# Designing a nanobody against a Microvirus nonstructural protein

The target is a nonstructural protein from Microvirus sp., possibly a single domain of it.

Target sequence: MLKDMFTVFDAAAKTFCIPFFSENISTAMRAFQYAANDPQSEISKYPADYTLFHFGTFDHSTCEITTITPAALANALTLVIKPEVNTDV

Starting nanobody, numbered sequentially along the chain: QVQLVESGGGLVQTGDSLRLSCAASGRTFSIAQMGWFRQAPGKERELVAAIIWSTGTTYYADFAKGRFTISRDNAKNMLYLRMSSLKPEDTAVYYCAALVVETDDGEREVKWYWGQGTQVTVSS

Structure prediction before any mutation:
């Protein structure tokens, strides 16, 4: 079974965060969008700074990692959902 | 290093359609994502729609779903926004934006570039 490998680039720190796995690109995008809209997340506070990258796969049967040239998928700024009610919190 | 020029804005009536265009120039091979944002007077700039350059996957703000379509022409480095069923609430300056990913001396650079904007005014 293959899992896709992702990370998030922090443009302010100029570093990639600890990588994570997801079933596919769609599930990684869903998780990233959730983080972009979680008030406790640094991503939601500075979404323009965070970009989701896909960089490889992990094979659960062989423990083999296959990498690709890291590919930027989306910046969190495009995934923020702005509420219509202004709460100013 | 990337320059974005919007066009196609103007004055239209409620219910009309309008197509915005954005021409990208410069180091366009480094574009990872593009999108349209808008800003009405006294309001924050907000996402309208975005497209992931590598996959063509699109994302829309709730107000845009079903009415607006983002599209691209990779060969011409053009981004488009077709807006239909326009309402007075859609009145805003519309900005083209590009997310550019580069490697400079071994450091990863990820930055948004913005156009100057094009005015869309929807009258009743």
């Amino acid at each position: 079974m293959l899992k896709d490998m992702f990370t998030v680039f922090d443009a302010a720190a100029k570093t990639f965060c600890i990588p994570f796995f997801s079933e596919n690109i769609s599930t990684a995008m869903r998780a990233f969008q959730y983080a972009a809209n979680d008030p406790q997340s640094e991503i939601s506070k500075y979404p323009a700074d965070y970009t989701l990258f896909h960089f490889g796969t992990f094979d659960h049967s062989t423990c083999e990692i296959t990498t690709i040239t890291p590919a930027a998928l989306a910046n969190a700024l495009t995934l923020v959902i702005k509420p219509e009610v202004n709460t100013d919190v | 290093q990337v320059q974005l020029v919007e066009s196609g804005g103007g004055l239209v009536q409620t219910g009309d359609s309008l197509r915005l265009s954005c021409a990208a120039s410069g180091r366009t091979f480094s574009i990872a994502q593009m999108g349209w944002f808008r800003q009405a007077p006294g309001k924050e700039r907000e996402l309208v729609a975005a497209i992931i350059w590598s996959t063509g996957t699109t994302y829309y703000a709730d107000f845009a779903k079903g009415r607006f379509t983002i599209s691209r022409d990779n060969a011409k480095n053009m981004l488009y926004l077709r807006m239909s069923s326009l309402k007075p609430e859609d009145t805003a300056v519309y900005y083209c934006a590009a997310l550019v990913v580069e490697t400079d001396d071994g450091e990863r650079e990820v930055k948004w570039y913005w156009g100057q904007g094009t005015q869309v005014t929807v009258s009743s």

All structures and binding effects here are computed, and only experiments could confirm them.

## Trial 1

We begin with p.Ile52Tyr in the nanobody's CDR2, plus p.Val101Ile and p.Val110Thr in CDR3. Predicted affinity is much lower. The original residues meet hydrophobic target surface: Ile52 touches Met29 and Leu73, and both valines touch Phe53. Added bulk or polarity may fit poorly there, but the variant has no reliable pose to tell us. The starting nanobody remains our working design.

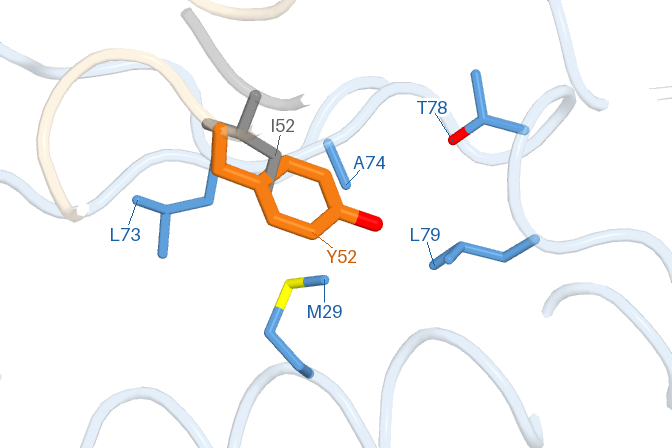
Here is p.Ile52Tyr near target Met29 and Leu73, with the old side chain gray, the new one orange and target residues blue. In every panel, a dashed line is a polar contact in that particular model; a bond that most other predictions lack is treated as absent in the text.

## Trial 2

Next come p.Val101Ile, p.Arg108Val and p.Trp112Ile, all in CDR3. Together they are predicted to impair binding severely. Originally, Arg108 lies against target Phe9 and Phe16, while Trp112 covers Ala48, Asn75, Leu77 and Thr78 and hydrogen-bonds to Asn75. Shorter side chains might leave both patches uncovered, though the variant cannot be placed with confidence.

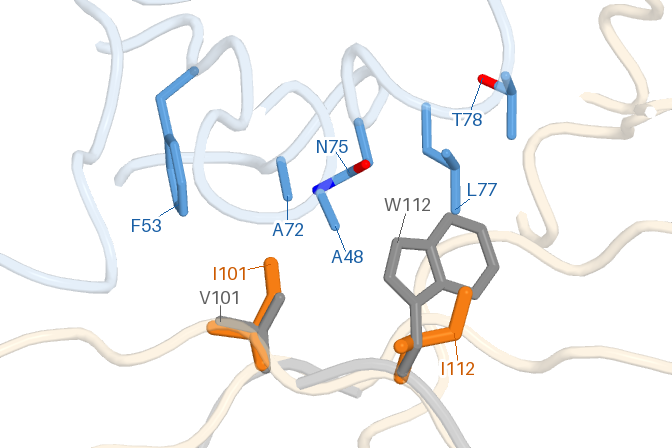
The substitutions p.Trp112Ile and p.Val101Ile are overlaid on the earlier pose, near target Phe53, Asn75 and Leu77.

## Trial 3

On its own, p.Arg108Ala is predicted to be deleterious. Arginine's long chain and flat guanidinium group can lie along aromatic rings such as target Phe9 and Phe16. Alanine probably cannot reach them, although its pose is uncertain. We keep arginine.

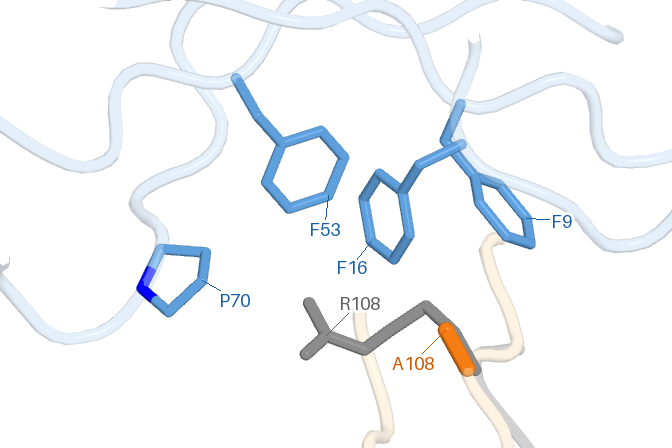
Target Phe9, Phe16, Phe53 and Pro70 surround p.Arg108Ala.

## Trial 4

Now consider p.Ile52Leu in CDR2. The predicted effect is negative. Leucine retains target Leu73 but loses Met29, and nanobody Gln33 loses target Ala74. Since leucine and isoleucine are isomers, shape seems to matter here beyond hydrophobicity. Isoleucine stays.

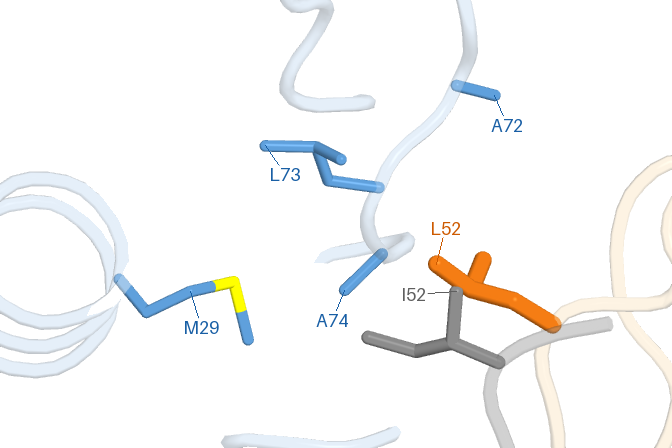
We see p.Ile52Leu beside target Met29, Leu73 and Ala74.

## Trial 5

This trial pairs p.Gln33Glu in CDR1 with p.Tyr59Leu in CDR2, and is predicted to improve binding. Like glutamine, Glu33 touches target Ala74 and Thr78 and hydrogen-bonds to Thr78 and the Asn75 backbone. Leu59 keeps target Leu79 but gives up Met29, while nanobody framework residue Phe37 gains target Thr78.

A charged acceptor may strengthen those hydrogen bonds, but we cannot separate the two substitutions. Both enter the working design.

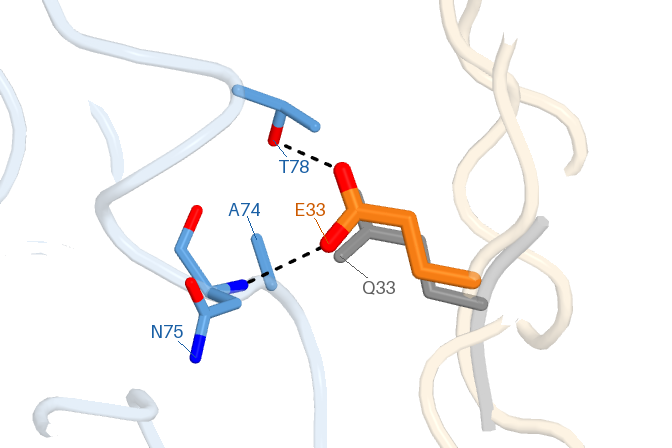
The view shows p.Gln33Glu with target Ala74, Asn75 and Thr78.

## Trial 6

Combining p.Ser54Met in CDR2 with p.Arg108Met in CDR3 is predicted to be neutral. Ser54 only grazes target Ala72 and Leu73, whereas Met54 rests against Leu73. Met108 keeps target Phe9 and Phe16 and adds Phe53, but nanobody Phe37 loses Thr78. Gains and losses may cancel, and neither methionine is retained.

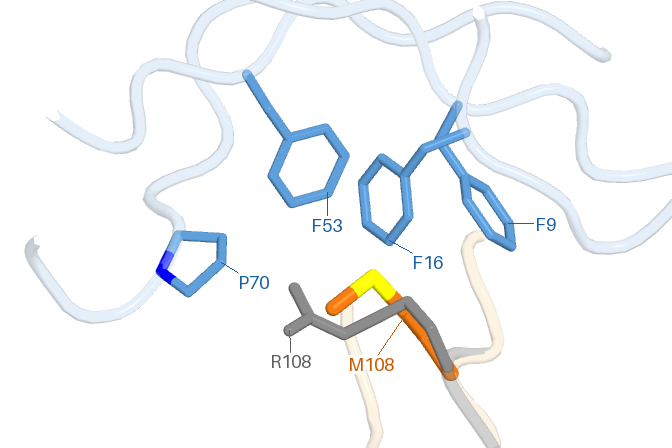
Here p.Arg108Met appears among target Phe9, Phe16 and Phe53.

## Trial 7

With p.Arg108Tyr, predicted affinity is higher. Tyrosine preserves the contacts with target Phe9 and Phe16 and extends to Phe53 and Pro70. Aromatic rings associate well with one another and with proline, which plausibly outweighs the lost salt bridge between nanobody Glu107 and target Lys14. Tyr108 joins the working design.

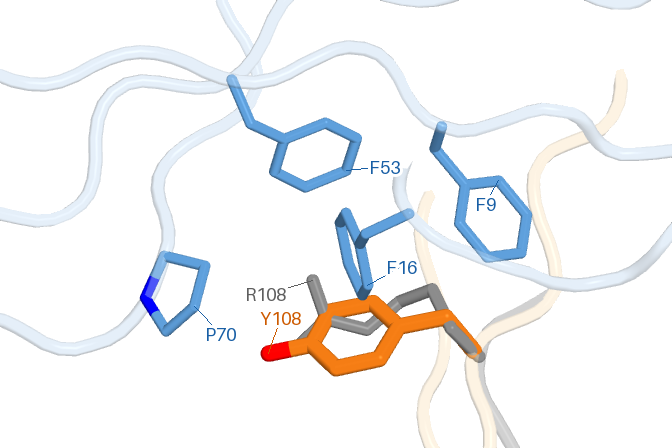
Target Phe9, Phe16, Phe53 and Pro70 frame p.Arg108Tyr.

## Trial 8

The single substitution p.Trp112Met is predicted to impair binding. Of tryptophan's four target partners, methionine retains only Asn75, and without the hydrogen bond. Elsewhere, nanobody Ala32 gains target Ala72 and Leu59 gains Met29. In this background, that apparently fails to make up for the broad indole ring, so tryptophan stays.

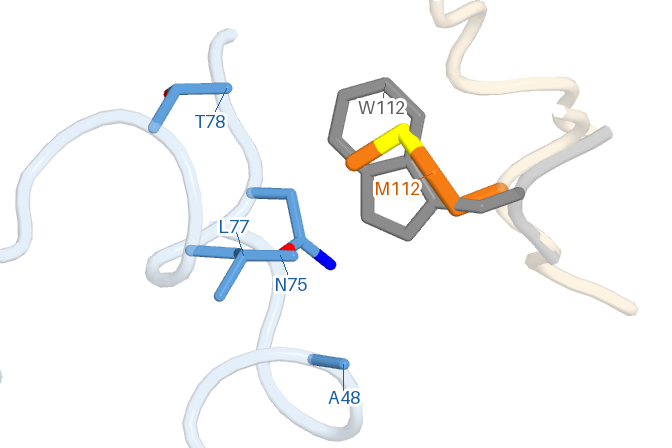
We see p.Trp112Met against target Ala48, Asn75, Leu77 and Thr78.

## Trial 9

Here we have p.Glu33Ser, p.Tyr108Phe and p.Val110Ile. The predicted effect is strongly negative, and no dependable pose emerges. Serine may be too short for Glu33's hydrogen bonds. Tyr108 also loses its hydroxyl, and isoleucine adds bulk where Val110 meets target Phe9, Thr51 and Phe53. Any of these could contribute, and all are dropped.

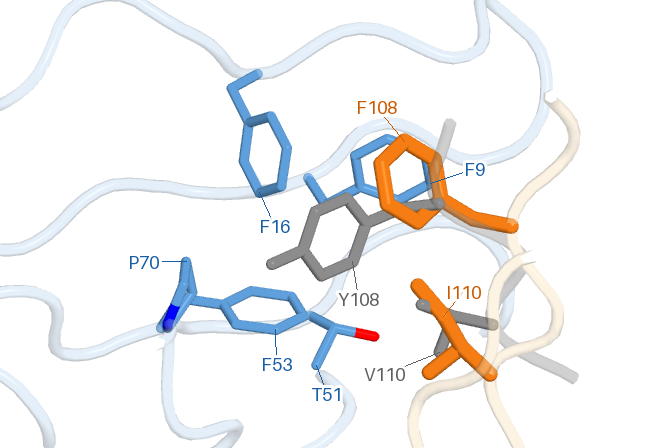
The substitutions p.Tyr108Phe and p.Val110Ile appear with target Phe9, Phe16 and Phe53.

## Trial 10

The combination of p.Glu33Thr, p.Val101Trp and p.Glu109Asp is predicted to be highly deleterious. Threonine shortens the side chain bonded to target Asn75 and Thr78, tryptophan could crowd target Phe53, and aspartate may strain Glu109's salt bridge with target Lys14. Without a trustworthy pose, these remain conjectures. The working design is unchanged.

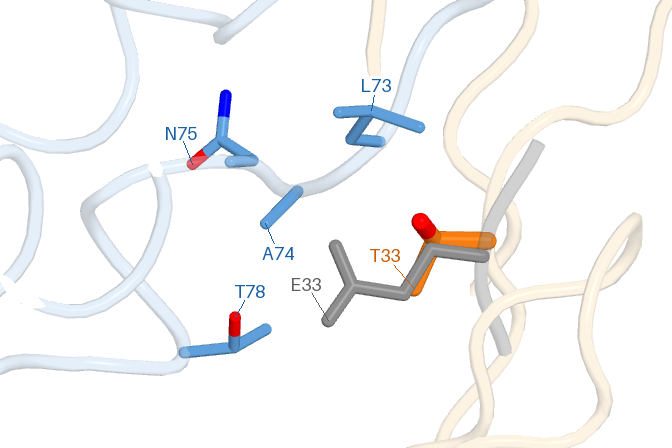
This is p.Glu33Thr near target Ala74, Asn75 and Thr78.

## Trial 11

Now p.Ala32Ser in CDR1 accompanies p.Trp112Met. Predicted affinity is far lower. Met112 again holds only target Asn75, while Ser32, like alanine, merely brushes target Ala72 and Leu73. The drop exceeds that for methionine alone, suggesting a cost from serine that the contacts do not explain. We keep neither.

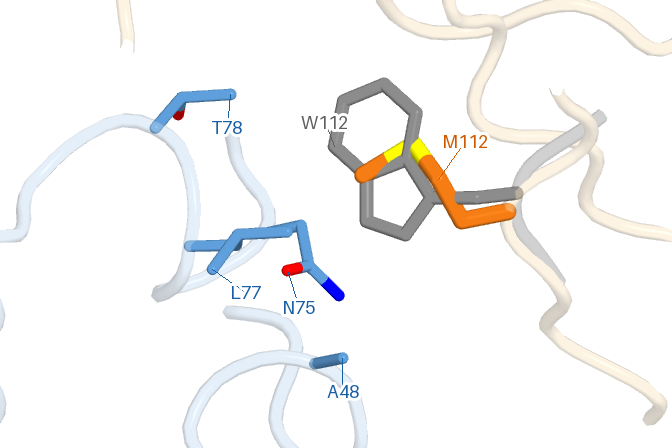
Target Ala48, Asn75, Leu77 and Thr78 are drawn around p.Trp112Met.

## Trial 12

Together, p.Ile52Val, p.Tyr108His and p.Val110Ile are predicted to impair binding greatly. Ile52 now touches target Met29, Leu73 and Ala74, but valine keeps only Leu73. The smaller, more polar His108 makes no lasting target contact. Ile110 loses target Thr51, and nanobody Val101 loses Phe53. Both hydrophobic patches seem to loosen, and the set is discarded.

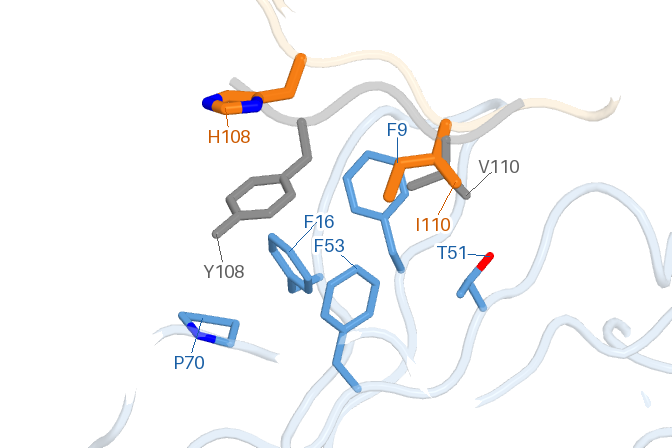
Here are p.Val110Ile and p.Tyr108His beside target Phe9, Phe16, Thr51 and Phe53.

## Trial 13

For p.Thr55Ala in CDR2 with p.Tyr108Phe and p.Trp112Leu, the predicted effect is negative and large. Neither residue at 55 engages the target steadily. Phe108 keeps the three target phenylalanines but loses Pro70, and Leu112 only skims Ala48 and Leu77, without the Asn75 hydrogen bond. Nanobody Leu59 also loses target Leu79. Regaining the Glu107 salt bridge to target Lys14 apparently cannot compensate, so the working design stands.

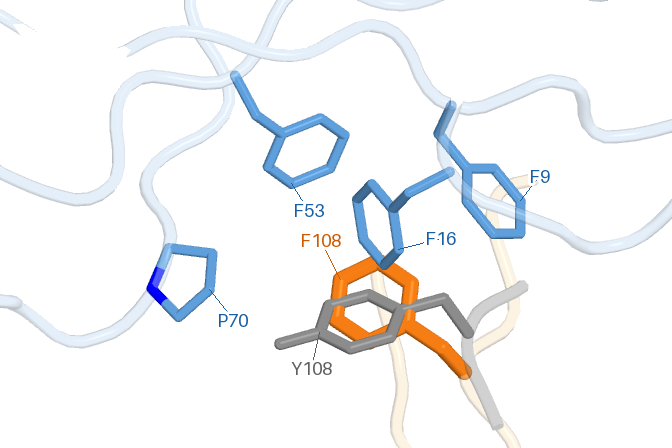
The view shows p.Tyr108Phe with target Phe9, Phe16, Phe53 and Pro70.

## Trial 14

The pair p.Val101Gln and p.Val110Ala is predicted to be deleterious. Gln101 leaves target Phe53, touching Ala71 and Ala72 and hydrogen-bonding to the backbone of Pro70 and Ala72. Ala110 makes only glancing contact. Among other shifts, nanobody Tyr108 trades target Phe9 and Phe16 for Thr69. The new hydrogen bonds seem a poor exchange for covering the aromatic patch, and both valines stay.

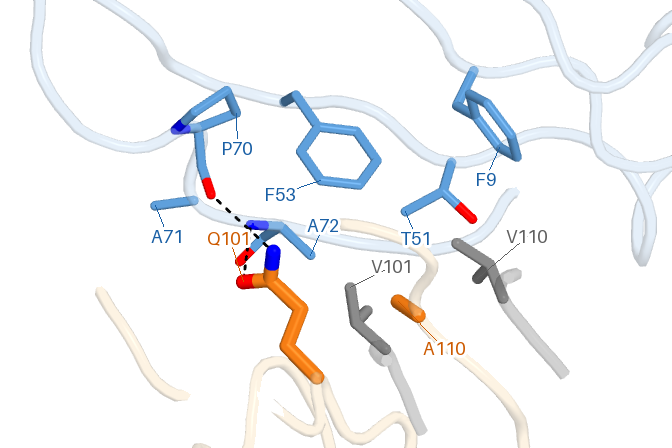
We see p.Val101Gln and p.Val110Ala near target Phe53, Pro70 and Ala72.

## Trial 15

With p.Val101Met and p.Val110Arg, predicted affinity falls sharply. Two compact side chains beside target Phe53 become long and flexible, and one gains a charge. Crowding or charge burial could be responsible, but the binding geometry is unresolved. Neither is carried forward.

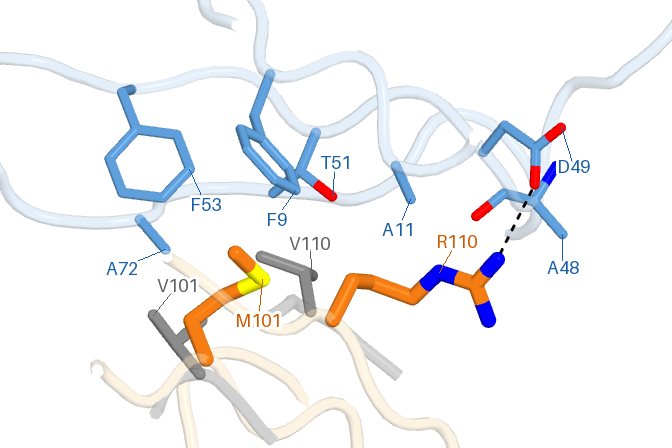
The substitutions p.Val110Arg and p.Val101Met appear near target Phe9, Thr51 and Phe53.

## Trial 16

Here p.Thr55Ile in CDR2 joins p.Leu99Asn and p.Trp112Met in CDR3. The combination is predicted to be beneficial. Ile55 reaches target Ile25, a hydrophobic contact threonine lacked. Asn99 keeps leucine's contact with target Asn75 and adds a hydrogen bond to Thr51, which nanobody Val110 no longer touches. Met112 lacks tryptophan's hydrogen bond but now meets both Asn75 and Leu77.

Methionine alone was unfavorable, so its companions may offset its cost or help it fit. All three enter the working design.

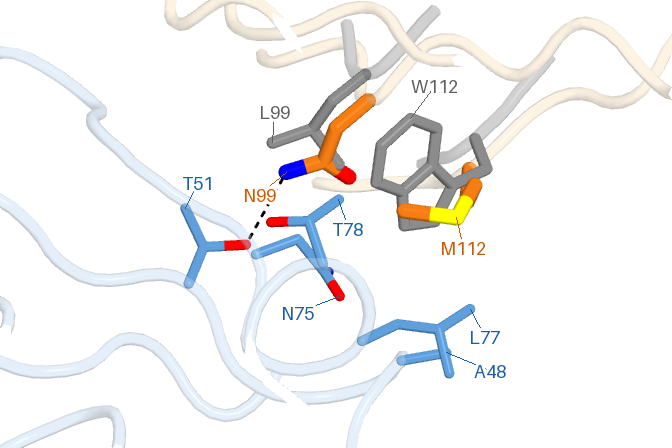
Target Thr51, Asn75 and Leu77 are shown with p.Trp112Met and p.Leu99Asn.

## Trial 17

The substitution p.Ile52Trp is predicted to impair binding severely. Tryptophan touches the same target residues as isoleucine, Met29, Leu73 and Ala74, so the contacts do not explain the loss. As with leucine, the shape may be a poor match. We retain Ile52.

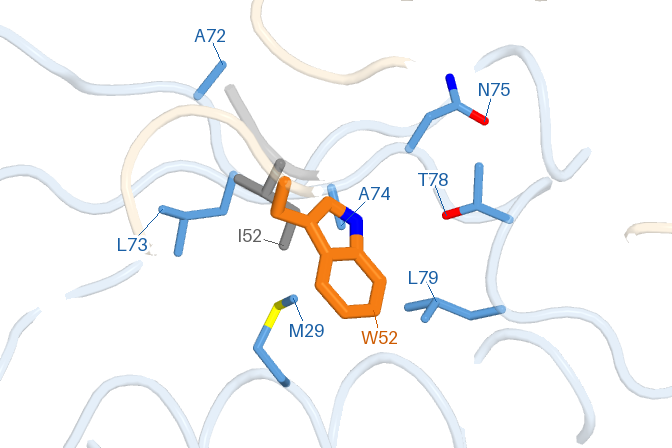
Here p.Ile52Trp sits among target Met29, Leu73 and Ala74.

## What this target wants from a binder

The best design comes from trial 16 and carries p.Gln33Glu, p.Thr55Ile, p.Tyr59Leu, p.Leu99Asn, p.Arg108Tyr and p.Trp112Met. Its interface is modelled confidently, and its predicted affinity is far higher than at the start.

Final sequence: QVQLVESGGGLVQTGDSLRLSCAASGRTFSIAEMGWFRQAPGKERELVAAIIWSIGTTLYADFAKGRFTISRDNAKNMLYLRMSSLKPEDTAVYYCAANVVETDDGEYEVKMYWGQGTQVTVSS

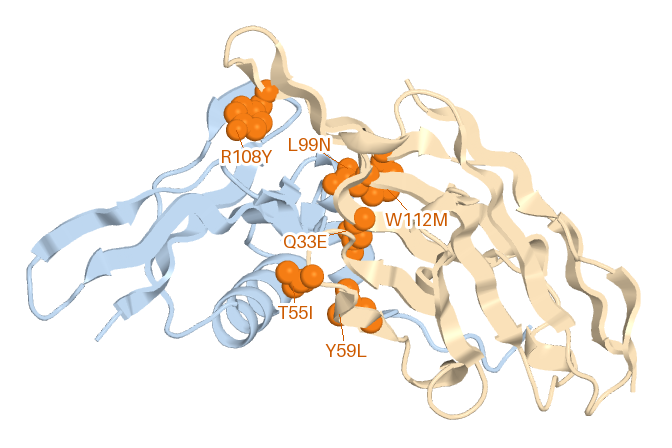
The final complex shows the target in pale blue, the nanobody in pale orange and the substituted side chains as orange spheres.

The predictions favor covering two hydrophobic regions. Target Phe9, Phe16, Phe53 and Pro70 suit tyrosine at nanobody position 108, supported by compact valines at 101 and 110. Target Ile25, Met29, Leu73 and Leu79 suit aliphatic side chains: Ile52, Ile55 and Leu59.

The favored polar partners are nanobody Glu33, hydrogen-bonding to target Thr78 and the Asn75 backbone, and Asn99, bonding to Thr51. Nanobody Glu44 and Glu109 form salt bridges with target Lys82 and Lys14, while Phe37, Leu47, Met112 and Trp114 cover target Leu77 and Thr78.

The predictions argue against replacing nanobody Ile52, shrinking position 108 to alanine, or introducing Met112 without Ile55 and Asn99. They also disfavor shortening Glu33 or changing the two valines, although that evidence comes only from combined substitutions.